# Fitting a nanobody to a doublecortin domain-containing protein

A protein surface that mixes lysines with aromatic and aliphatic side chains poses a double chemical problem. The lysines need polar partners when water is pushed aside, while their nonpolar neighbors need close packing. Our target, a eukaryotic doublecortin domain-containing protein, presents such a surface across helices, strands and loops. The binder is a nanobody of 120 residues. All structures and binding changes here are computational predictions, not observations.

Target sequence: MTCAPKKCGPGGPQIFKTGTEQPPACYFWNIGEKNCDAVKVLIKPSLFRKWDQLLTHLAKSCDGCGSGVRALYSPQGKQYKDLSELTNGLDVVVVPTGCMFEKKKLPVKLSSKLGLPSDY

Starting nanobody: EVQLVESGGGLVQAGGSLRLSCAASGFTISNYEMDWYRQAPGKQRVVVASIDSGGVPLYSNSVKGRFTISRDNAKNTVYLQMNSLKPEDTAVYYCAAEDDNYYSQYNAYWGQGTQVTVSS

In silico complex, binder last:
């Protein structure tokens, strides 16, 4: 009931988690940046009501995506088109304008994480 | 030792402005998504604005265009500028720090809240 194994603040504003329901946390990887880190985004329904809002946010959040985000893919090449497809823990490949999805040219840290073959 | 302390709430007439501040101690906000939630009487707590560790803001439709979230990592502080306030903005406003780290377990710190009351 208290903040047993998680964080407790001394006399401060700690809020205990009373449930396991949270927005999906998804990890976004810019295919245009070979050595990028993931950008973690909590898909909060009150902030992401439409697909284009997520793409606009990623264009601002992901280094090298300033020209816009054209598409989102799974590392295996399934294109995502709807917020309902984004479940907790997904690694999502971001394809900026001017790039194409290439399964063997995923960012190195992503292909390493997933044990996927890479042309890099 | 972790603490988030909100300030700047109060009573304001409709159409007026308030600026909320959230000062963090015991941790550095630079690697956290910082959020403002609000809870109106009898309603669930909902997020109205967020700003990720890279400084990219998001807003709910109910506040977009009227509220501006910002962060000052050097002062370890997050702000919410609230303009064109409406009676329906009346709520307790909470600051939250949510884990923006790639592989970390989900974790969040919360402030105790500051009351904002907008009279008509």

Numbering runs sequentially along each chain, without an antibody scheme. The nanobody's variable loops are called CDR1, CDR2 and CDR3, and its scaffold is the framework.

At the start, the binder's Glu33, Asp35 and Glu98 form salt bridges with target Lys44. CDR2 rests against the target's helices, while CDR3 reaches its strands and loops. Each round makes replacements in the best design so far, and they carry forward only if the variant ranks higher.

## Round 1: Asp100 to Lys and Tyr109 to Lys

Asp100 to Lys with Tyr109 to Lys is expected to weaken binding. Both positions lie in CDR3, where Asp100 only grazes target Lys40 and Tyr109 rests against target Gln14.

The variant cannot be placed reliably on the target, so its contacts are unknown. Removing an acid and adding two positive charges may be costly beside a lysine-rich surface. The starting design stays.

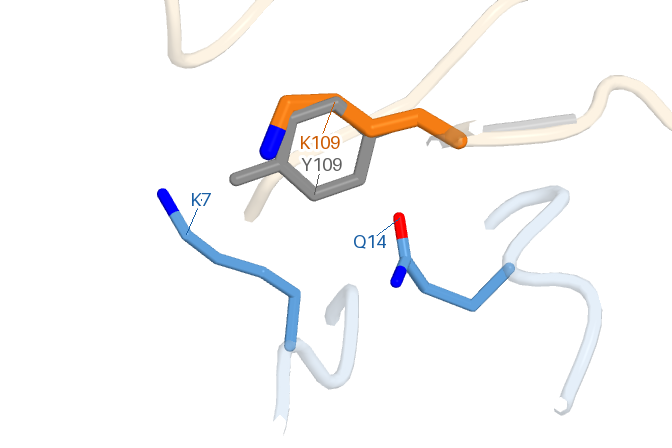
Tyr109 to Lys is overlaid on the earlier pose, with the old side chain gray, the new one orange, and target Lys7 and Gln14 blue. Throughout, dashed lines are the polar contacts of just the one model drawn; the text follows the consensus of the predictions, so the two can differ.

## Round 2: Leu58 to His and Asn107 to Tyr

For Leu58 to His with Asn107 to Tyr, the affinity forecast is a decline from the best design so far. Leu58 in CDR2 nestles against target Leu47, Phe48 and His57, while Asn107 in CDR3 meets target Lys7.

No dependable arrangement emerges for the variant. Polar histidine plausibly suits that largely nonpolar patch less well than leucine, although the bulkier tyrosine could also contribute. Neither replacement is kept.

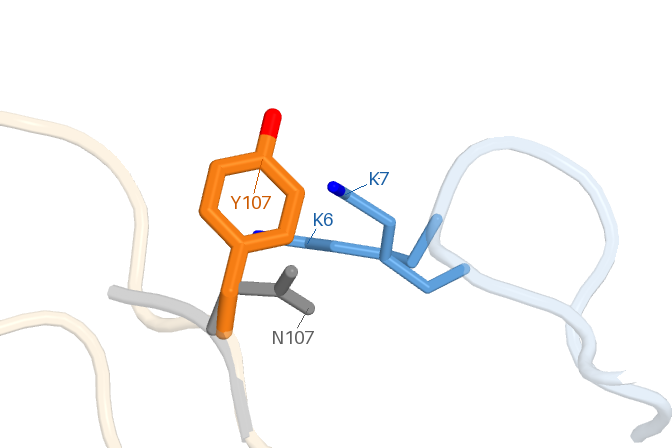
Asn107 to Tyr is superimposed on the earlier pose, with target Lys6 and Lys7.

## Round 3: Asn101 to Tyr and Tyr102 to Ile

The predicted effect of Asn101 to Tyr with Tyr102 to Ile on binding is favorable. In CDR3, Asn101 hardly reaches target Lys40, whereas Tyr101 makes a backbone hydrogen bond to it and lies against target Lys7 and Cys8. Tyr102 covers target Tyr27, Trp29, Ala38 and Lys113, of which the smaller Ile102 retains only Tyr27.

The nanobody also shifts. Its unchanged Tyr103 gains packing and a backbone hydrogen bond with target Tyr27, plus a hydrogen bond to target Asp91. Giving up contacts at one position may thus let a neighbor settle better, though neither replacement can be credited alone. Both carry forward.

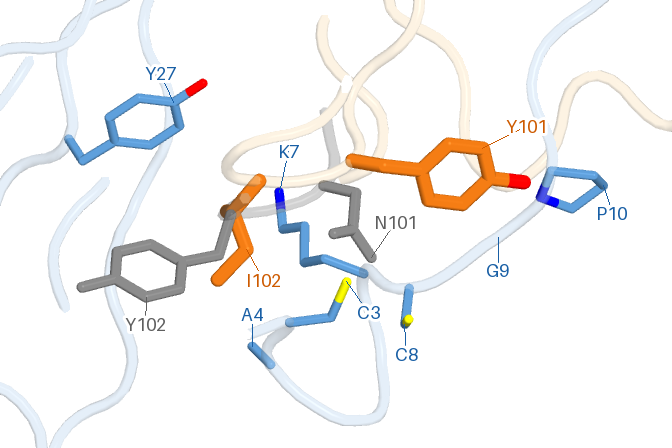
Asn101 to Tyr and Tyr102 to Ile appear with target residues including Lys7, Cys8 and Tyr27.

## Round 4: Glu33 to Leu and Tyr101 to Arg

Glu33 to Leu with Tyr101 to Arg is worth a look, because it is predicted to impair binding severely. Glu33 in CDR1 forms a salt bridge with target Lys44, which leucine cannot do. Arginine replaces the ring lying against target Lys7 and Cys8.

The variant's placement is uncertain, but disruption of the acidic cluster around target Lys44 is a reasonable explanation. The round 3 design stays.

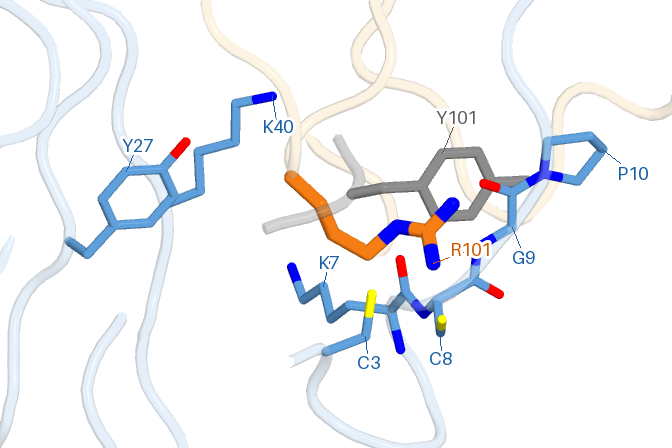
Tyr101 to Arg is laid onto the earlier pose, with target residues including Lys7, Cys8 and Lys40.

## Round 5: Tyr32 to Val and Asn107 to Gln

Tyr32 to Val with Asn107 to Gln, compared with the best design so far, is predicted to reduce affinity sharply. Tyr32 in CDR1 merely brushes target Pro10, and Asn107 now skims target Gly11, Gly12 and Ile15.

These faint contacts do not explain so large a loss, and the variant offers no trustworthy complex to inspect. Both replacements are dropped.

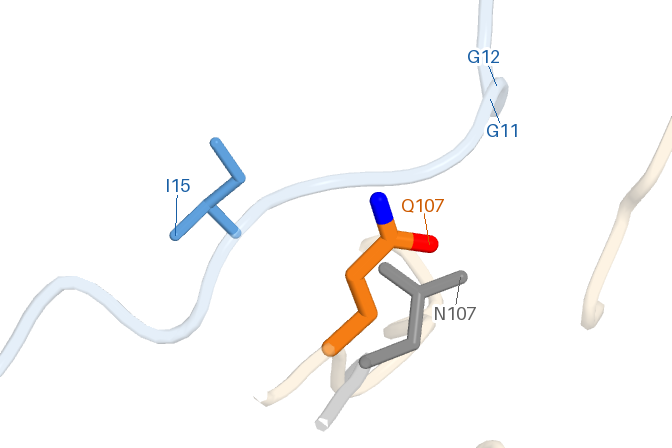
Asn107 to Gln is shown with target Gly11, Gly12 and Ile15.

## Round 6: Tyr103 to Asp and Tyr109 to Leu

Tyr103 to Asp with Tyr109 to Leu is expected to weaken binding greatly. Tyr103 fits against target Tyr27, Asp91 and Lys113, hydrogen bonding to Asp91, while Tyr109 lies along target Gly12, Pro13 and Gln14.

The new contacts are unresolved. Aspartate at 103 would remove the aromatic surface and could bring a negative charge near target Asp91, although the leucine may share the blame. Both tyrosines stay.

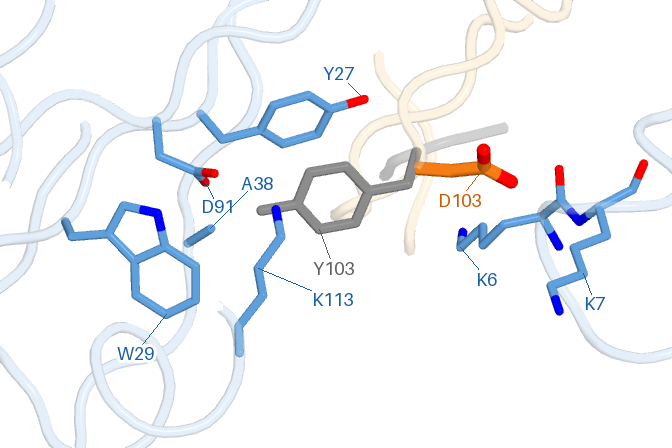
Tyr103 to Asp appears with target residues including Tyr27, Asp91 and Lys113.

## Round 7: Glu98 to Asp and Asn107 to Leu

For Glu98 to Asp with Asn107 to Leu, computed affinity falls far below that of the best design so far. Glu98 in CDR3 leans on target Leu42 and pairs with target Lys44, whereas Asn107 has only glancing contacts.

Aspartate keeps the charge but is one methylene shorter, so it may struggle to reach the lysine. That remains an inference, since the variant's geometry is unclear and two positions change together. The pair is set aside.

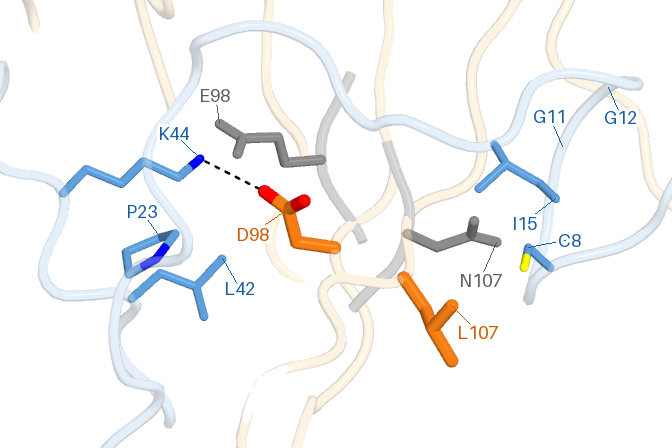
Glu98 to Asp and Asn107 to Leu are drawn with target residues including Ile15, Leu42 and Lys44.

## Round 8: Val56 to Ile and Tyr106 to Asp

The modelled effect of Val56 to Ile with Tyr106 to Asp on binding is strongly detrimental. Val56 in CDR2 sits against target His57 and Lys60, and Tyr106 in CDR3 covers target Gln22 and Pro23.

Aromatic rings often pack well on proline, and a small, charged aspartate is probably a poor substitute. Isoleucine might also crowd the target's helix. Without a reliable structure, these possibilities cannot be separated. Neither replacement carries forward.

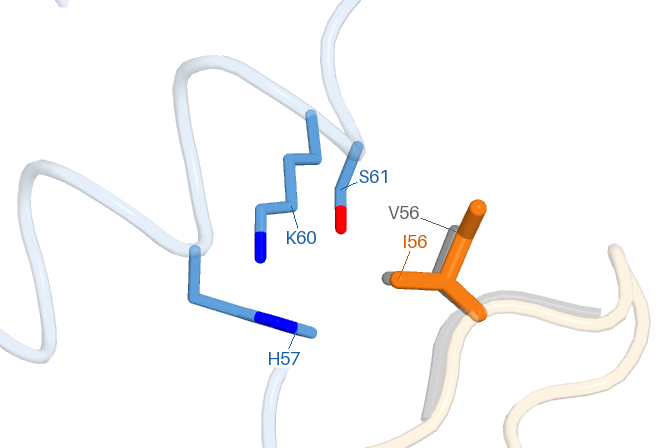
Val56 to Ile is overlaid on the earlier pose, with target His57, Lys60 and Ser61.

## Round 9: Leu58 to Ala and Tyr101 to Lys

Leu58 to Ala with Tyr101 to Lys deserves attention, because it is predicted to impair binding greatly. Alanine is probably too short to fill the space beside target Leu47, Phe48 and His57. Lysine removes the ring next to target Lys7 and Cys8, although a backbone hydrogen bond to target Lys40 remains chemically possible.

The variant has no well-defined placement. Together with round 2, the result suggests that Leu58's nonpolar bulk matters. The round 3 design stays.

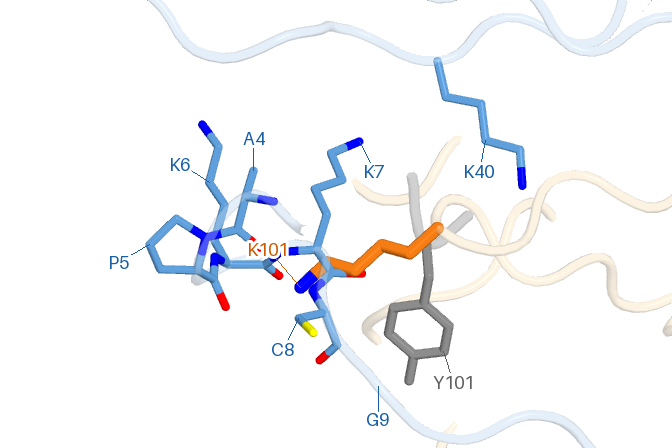
Tyr101 to Lys is superimposed on the earlier pose, with target residues including Lys7, Cys8 and Lys40.

## Round 10: Tyr101 to Ser and Tyr103 to Thr

Tyr101 to Ser with Tyr103 to Thr, relative to the best design so far, is predicted to lower affinity steeply. One ring had faced target Lys7 and Cys8, and the other target Tyr27, Asp91 and Lys113.

Where the new side chains sit is uncertain. Both keep a hydroxyl, but threonine probably cannot match Tyr103's broad packing or its reach toward target Asp91. Both replacements are discarded.

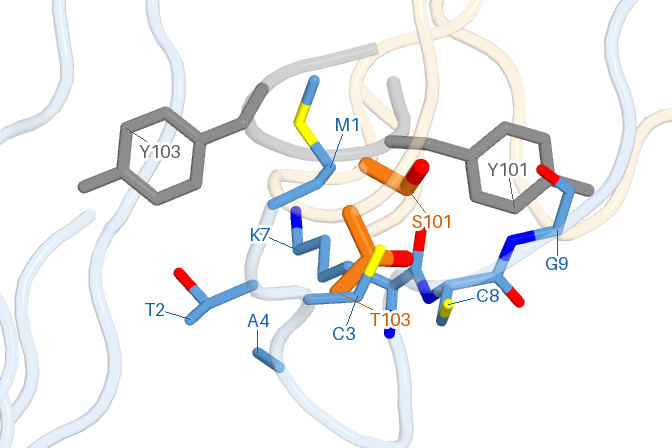
Tyr101 to Ser and Tyr103 to Thr are laid onto the earlier pose, with target residues including Cys3, Lys7 and Cys8.

## Round 11: Asp99 to Thr and Asp100 to Glu

Asp99 to Thr with Asp100 to Glu is expected to weaken binding severely. In CDR3, Asp99 makes a backbone hydrogen bond to target Lys40, while Asp100 lightly touches target Lys7 and Lys40.

No credible complex shows what follows. The pair removes a negative charge near these lysines, and threonine's branching might alter the loop's shape. Both aspartates are retained.

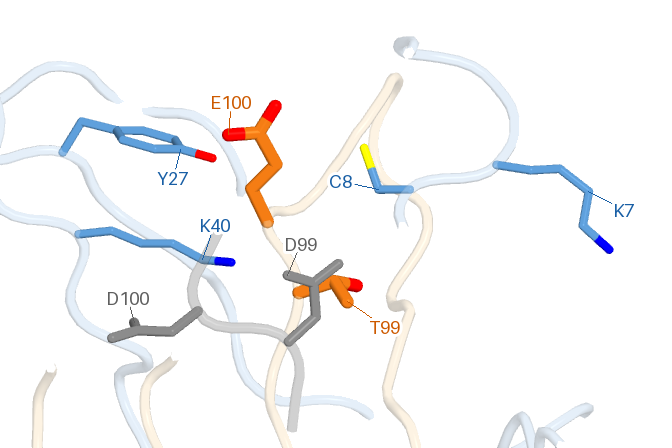
Asp99 to Thr and Asp100 to Glu appear with target Lys7, Cys8, Tyr27 and Lys40.

## Round 12: Asp52 to Asn

For Asp52 to Asn, the affinity forecast is a large improvement over the best design so far. Asp52 in CDR2 hydrogen bonds to target Ser61 in the starting design, but in the round 3 design it only grazes that residue and target His57. Asn52 makes the hydrogen bond to Ser61 again.

Asparagine is about the same size as aspartate, but it is neutral and can donate as well as accept hydrogen bonds. It may cost less to remove from water where there is no salt bridge to compensate. Because this replacement comes alone, the gain belongs to it, and it carries forward.

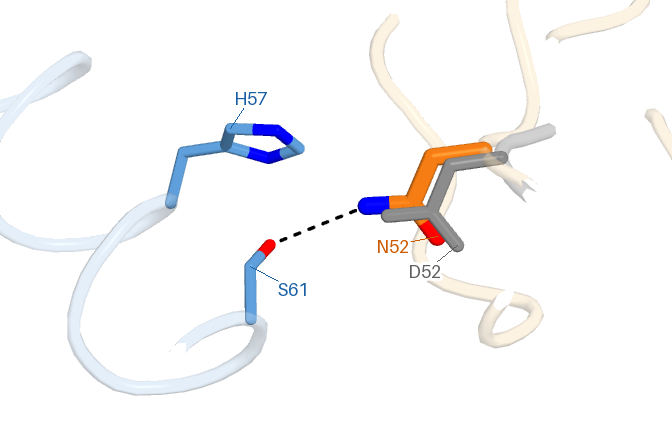
Asp52 to Asn is shown with target His57 and Ser61.

## Round 13: Tyr101 to Lys and Tyr109 to Phe

The computed effect of Tyr101 to Lys with Tyr109 to Phe on binding is favorable. Tyr101 by now lies against target Pro5, Lys7, Cys8 and Gly9. Lys101 gives up that packing but keeps the backbone hydrogen bond to target Lys40. Tyr109 touches target Gln14, whereas Phe109, lacking the hydroxyl, finds no lasting partner.

The nanobody shifts, and these local contacts do not explain the gain. Lysine at 101 is evidently acceptable in this setting, which points toward Leu58 to Ala as the likelier problem in round 9. Both replacements carry forward.

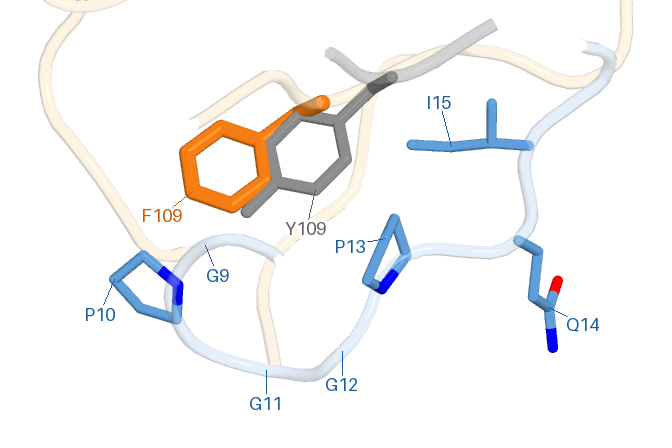
Tyr109 to Phe is drawn with the target segment from Gly9 to Ile15.

## Round 14: Ser50 to Tyr and Asn107 to Phe

Ser50 to Tyr with Asn107 to Phe merits a look, because it is predicted to impair binding severely. Ser50 in CDR2 just reaches target Leu47, and Asn107 now has no persistent contact.

The variant cannot be positioned with confidence. Tyrosine may be too large for the space beside target Leu47, since a light contact need not mean spare room, but the phenylalanine's role is unknown. The round 13 design stays.

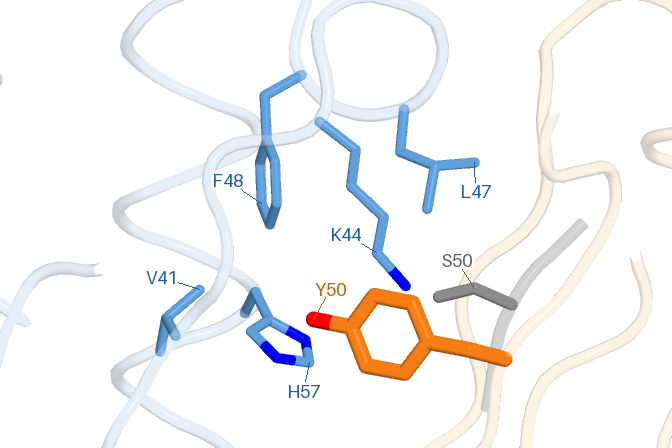
Ser50 to Tyr appears with target residues including Lys44, Leu47 and Phe48.

## Round 15: Lys101 to Arg and Ile102 to Asp

Lys101 to Arg with Ile102 to Asp, compared with the best design so far, is predicted to reduce affinity greatly. Arg101 holds no steady contact, and the backbone hydrogen bond to target Lys40 passes from position 101 to Asp102. Ile102's packing against target Tyr27 and Ala38 disappears.

As the nanobody moves, its Asp99 loses a salt bridge with target Lys40, and its Tyr103 stops packing against target Asp91. A charge at the formerly nonpolar position 102 may displace the loop. Neither replacement is kept.

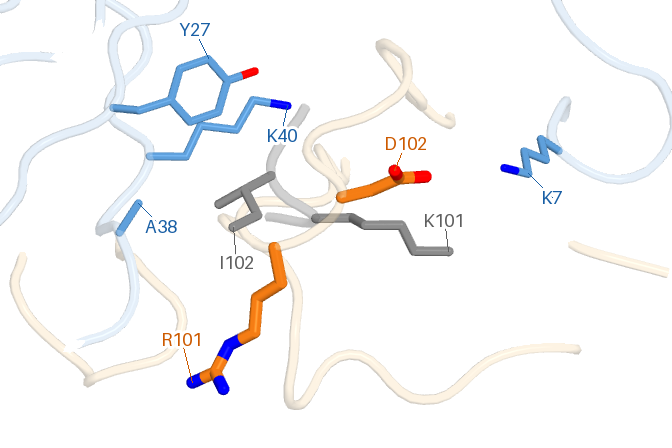
Lys101 to Arg and Ile102 to Asp are shown with target Lys7, Tyr27, Ala38 and Lys40.

## Round 16: Tyr103 to His and Ser104 to Ala

Tyr103 to His with Ser104 to Ala is expected to weaken binding sharply. His103 maintains none of the tyrosine's contacts with target Tyr27, Asp91 and Lys113. Next to it in CDR3, Ala104 loses the serine's faint touch on target Tyr27 and Lys40.

The pose changes, breaking Asp99's salt bridge with target Lys40 and Ile102's packing against target Ala38. A smaller, more polar ring seems unable to stand in for tyrosine, although the alanine may contribute. The pair is dropped.

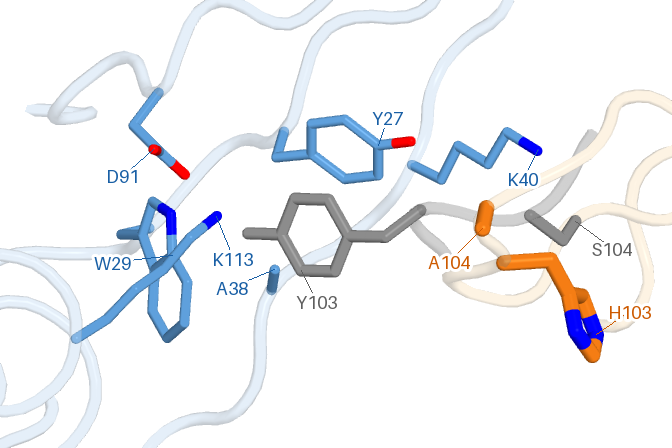
Tyr103 to His and Ser104 to Ala appear with target residues including Tyr27, Lys40 and Asp91.

## Round 17: Tyr103 to Gly

For Tyr103 to Gly, predicted affinity declines steeply from the best design so far. Glycine keeps no stable contact, losing even the backbone hydrogen bond to target Tyr27. The nanobody shifts, and target Lys40 loses both its salt bridge with binder Asp99 and its backbone hydrogen bond with binder Lys101.

This lone replacement isolates the importance of Tyr103. Its ring probably anchors the surrounding loop, which flexible glycine would loosen further. The tyrosine stays.

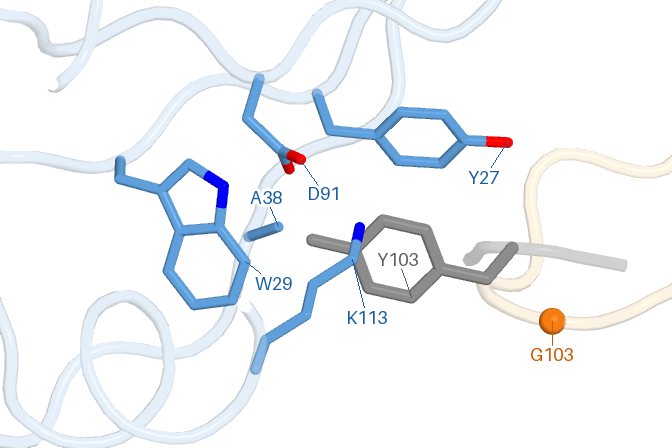
Tyr103 to Gly is drawn with target Tyr27, Trp29, Ala38, Asp91 and Lys113.

## The resulting design

The best design overall comes from round 13. It differs from the start by Asp52 to Asn, Asn101 to Lys, Tyr102 to Ile and Tyr109 to Phe. It is predicted to bind far better than the starting nanobody, and its interface is modelled with confidence.

Final sequence: EVQLVESGGGLVQAGGSLRLSCAASGFTISNYEMDWYRQAPGKQRVVVASINSGGVPLYSNSVKGRFTISRDNAKNTVYLQMNSLKPEDTAVYYCAAEDDKIYSQYNAFWGQGTQVTVSS

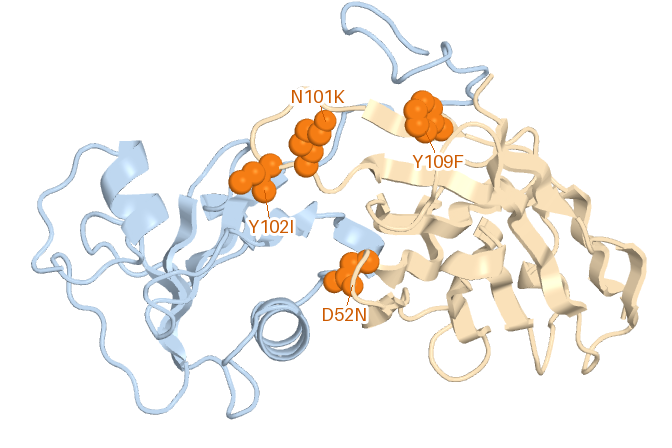
The whole complex shows the target in pale blue and the binder in pale orange, with side chains that differ from the start as orange spheres.

## What this target wants from a binder

The predictions favor acids placed where they can pair with lysines: binder Glu33, Asp35 and Glu98 around target Lys44, and binder Asp99 beside target Lys40. Opposite target Ser61, they prefer neutral Asn52 to an acid.

They also favor nonpolar packing around the target's helices, supplied by binder Val47, Val56 and Leu58. In CDR3, Tyr103 has the strongest support, offering a ring to target Tyr27 and Lys113 and a hydrogen bond to target Asp91. Binder Ile102 covers target Tyr27 and Ala38, and binder Tyr106 covers target Gln22 and Pro23. Position 101 appears to accept tyrosine or lysine when its backbone hydrogen bond to target Lys40 survives.

Above all, the predictions argue against giving up Tyr103. With less certainty, because the evidence comes from paired replacements, they discourage removing or shortening the salt-bridging acids, making binder position 58 small or polar, putting aspartate at 102 or 106, and adding bulk at 50 or 107.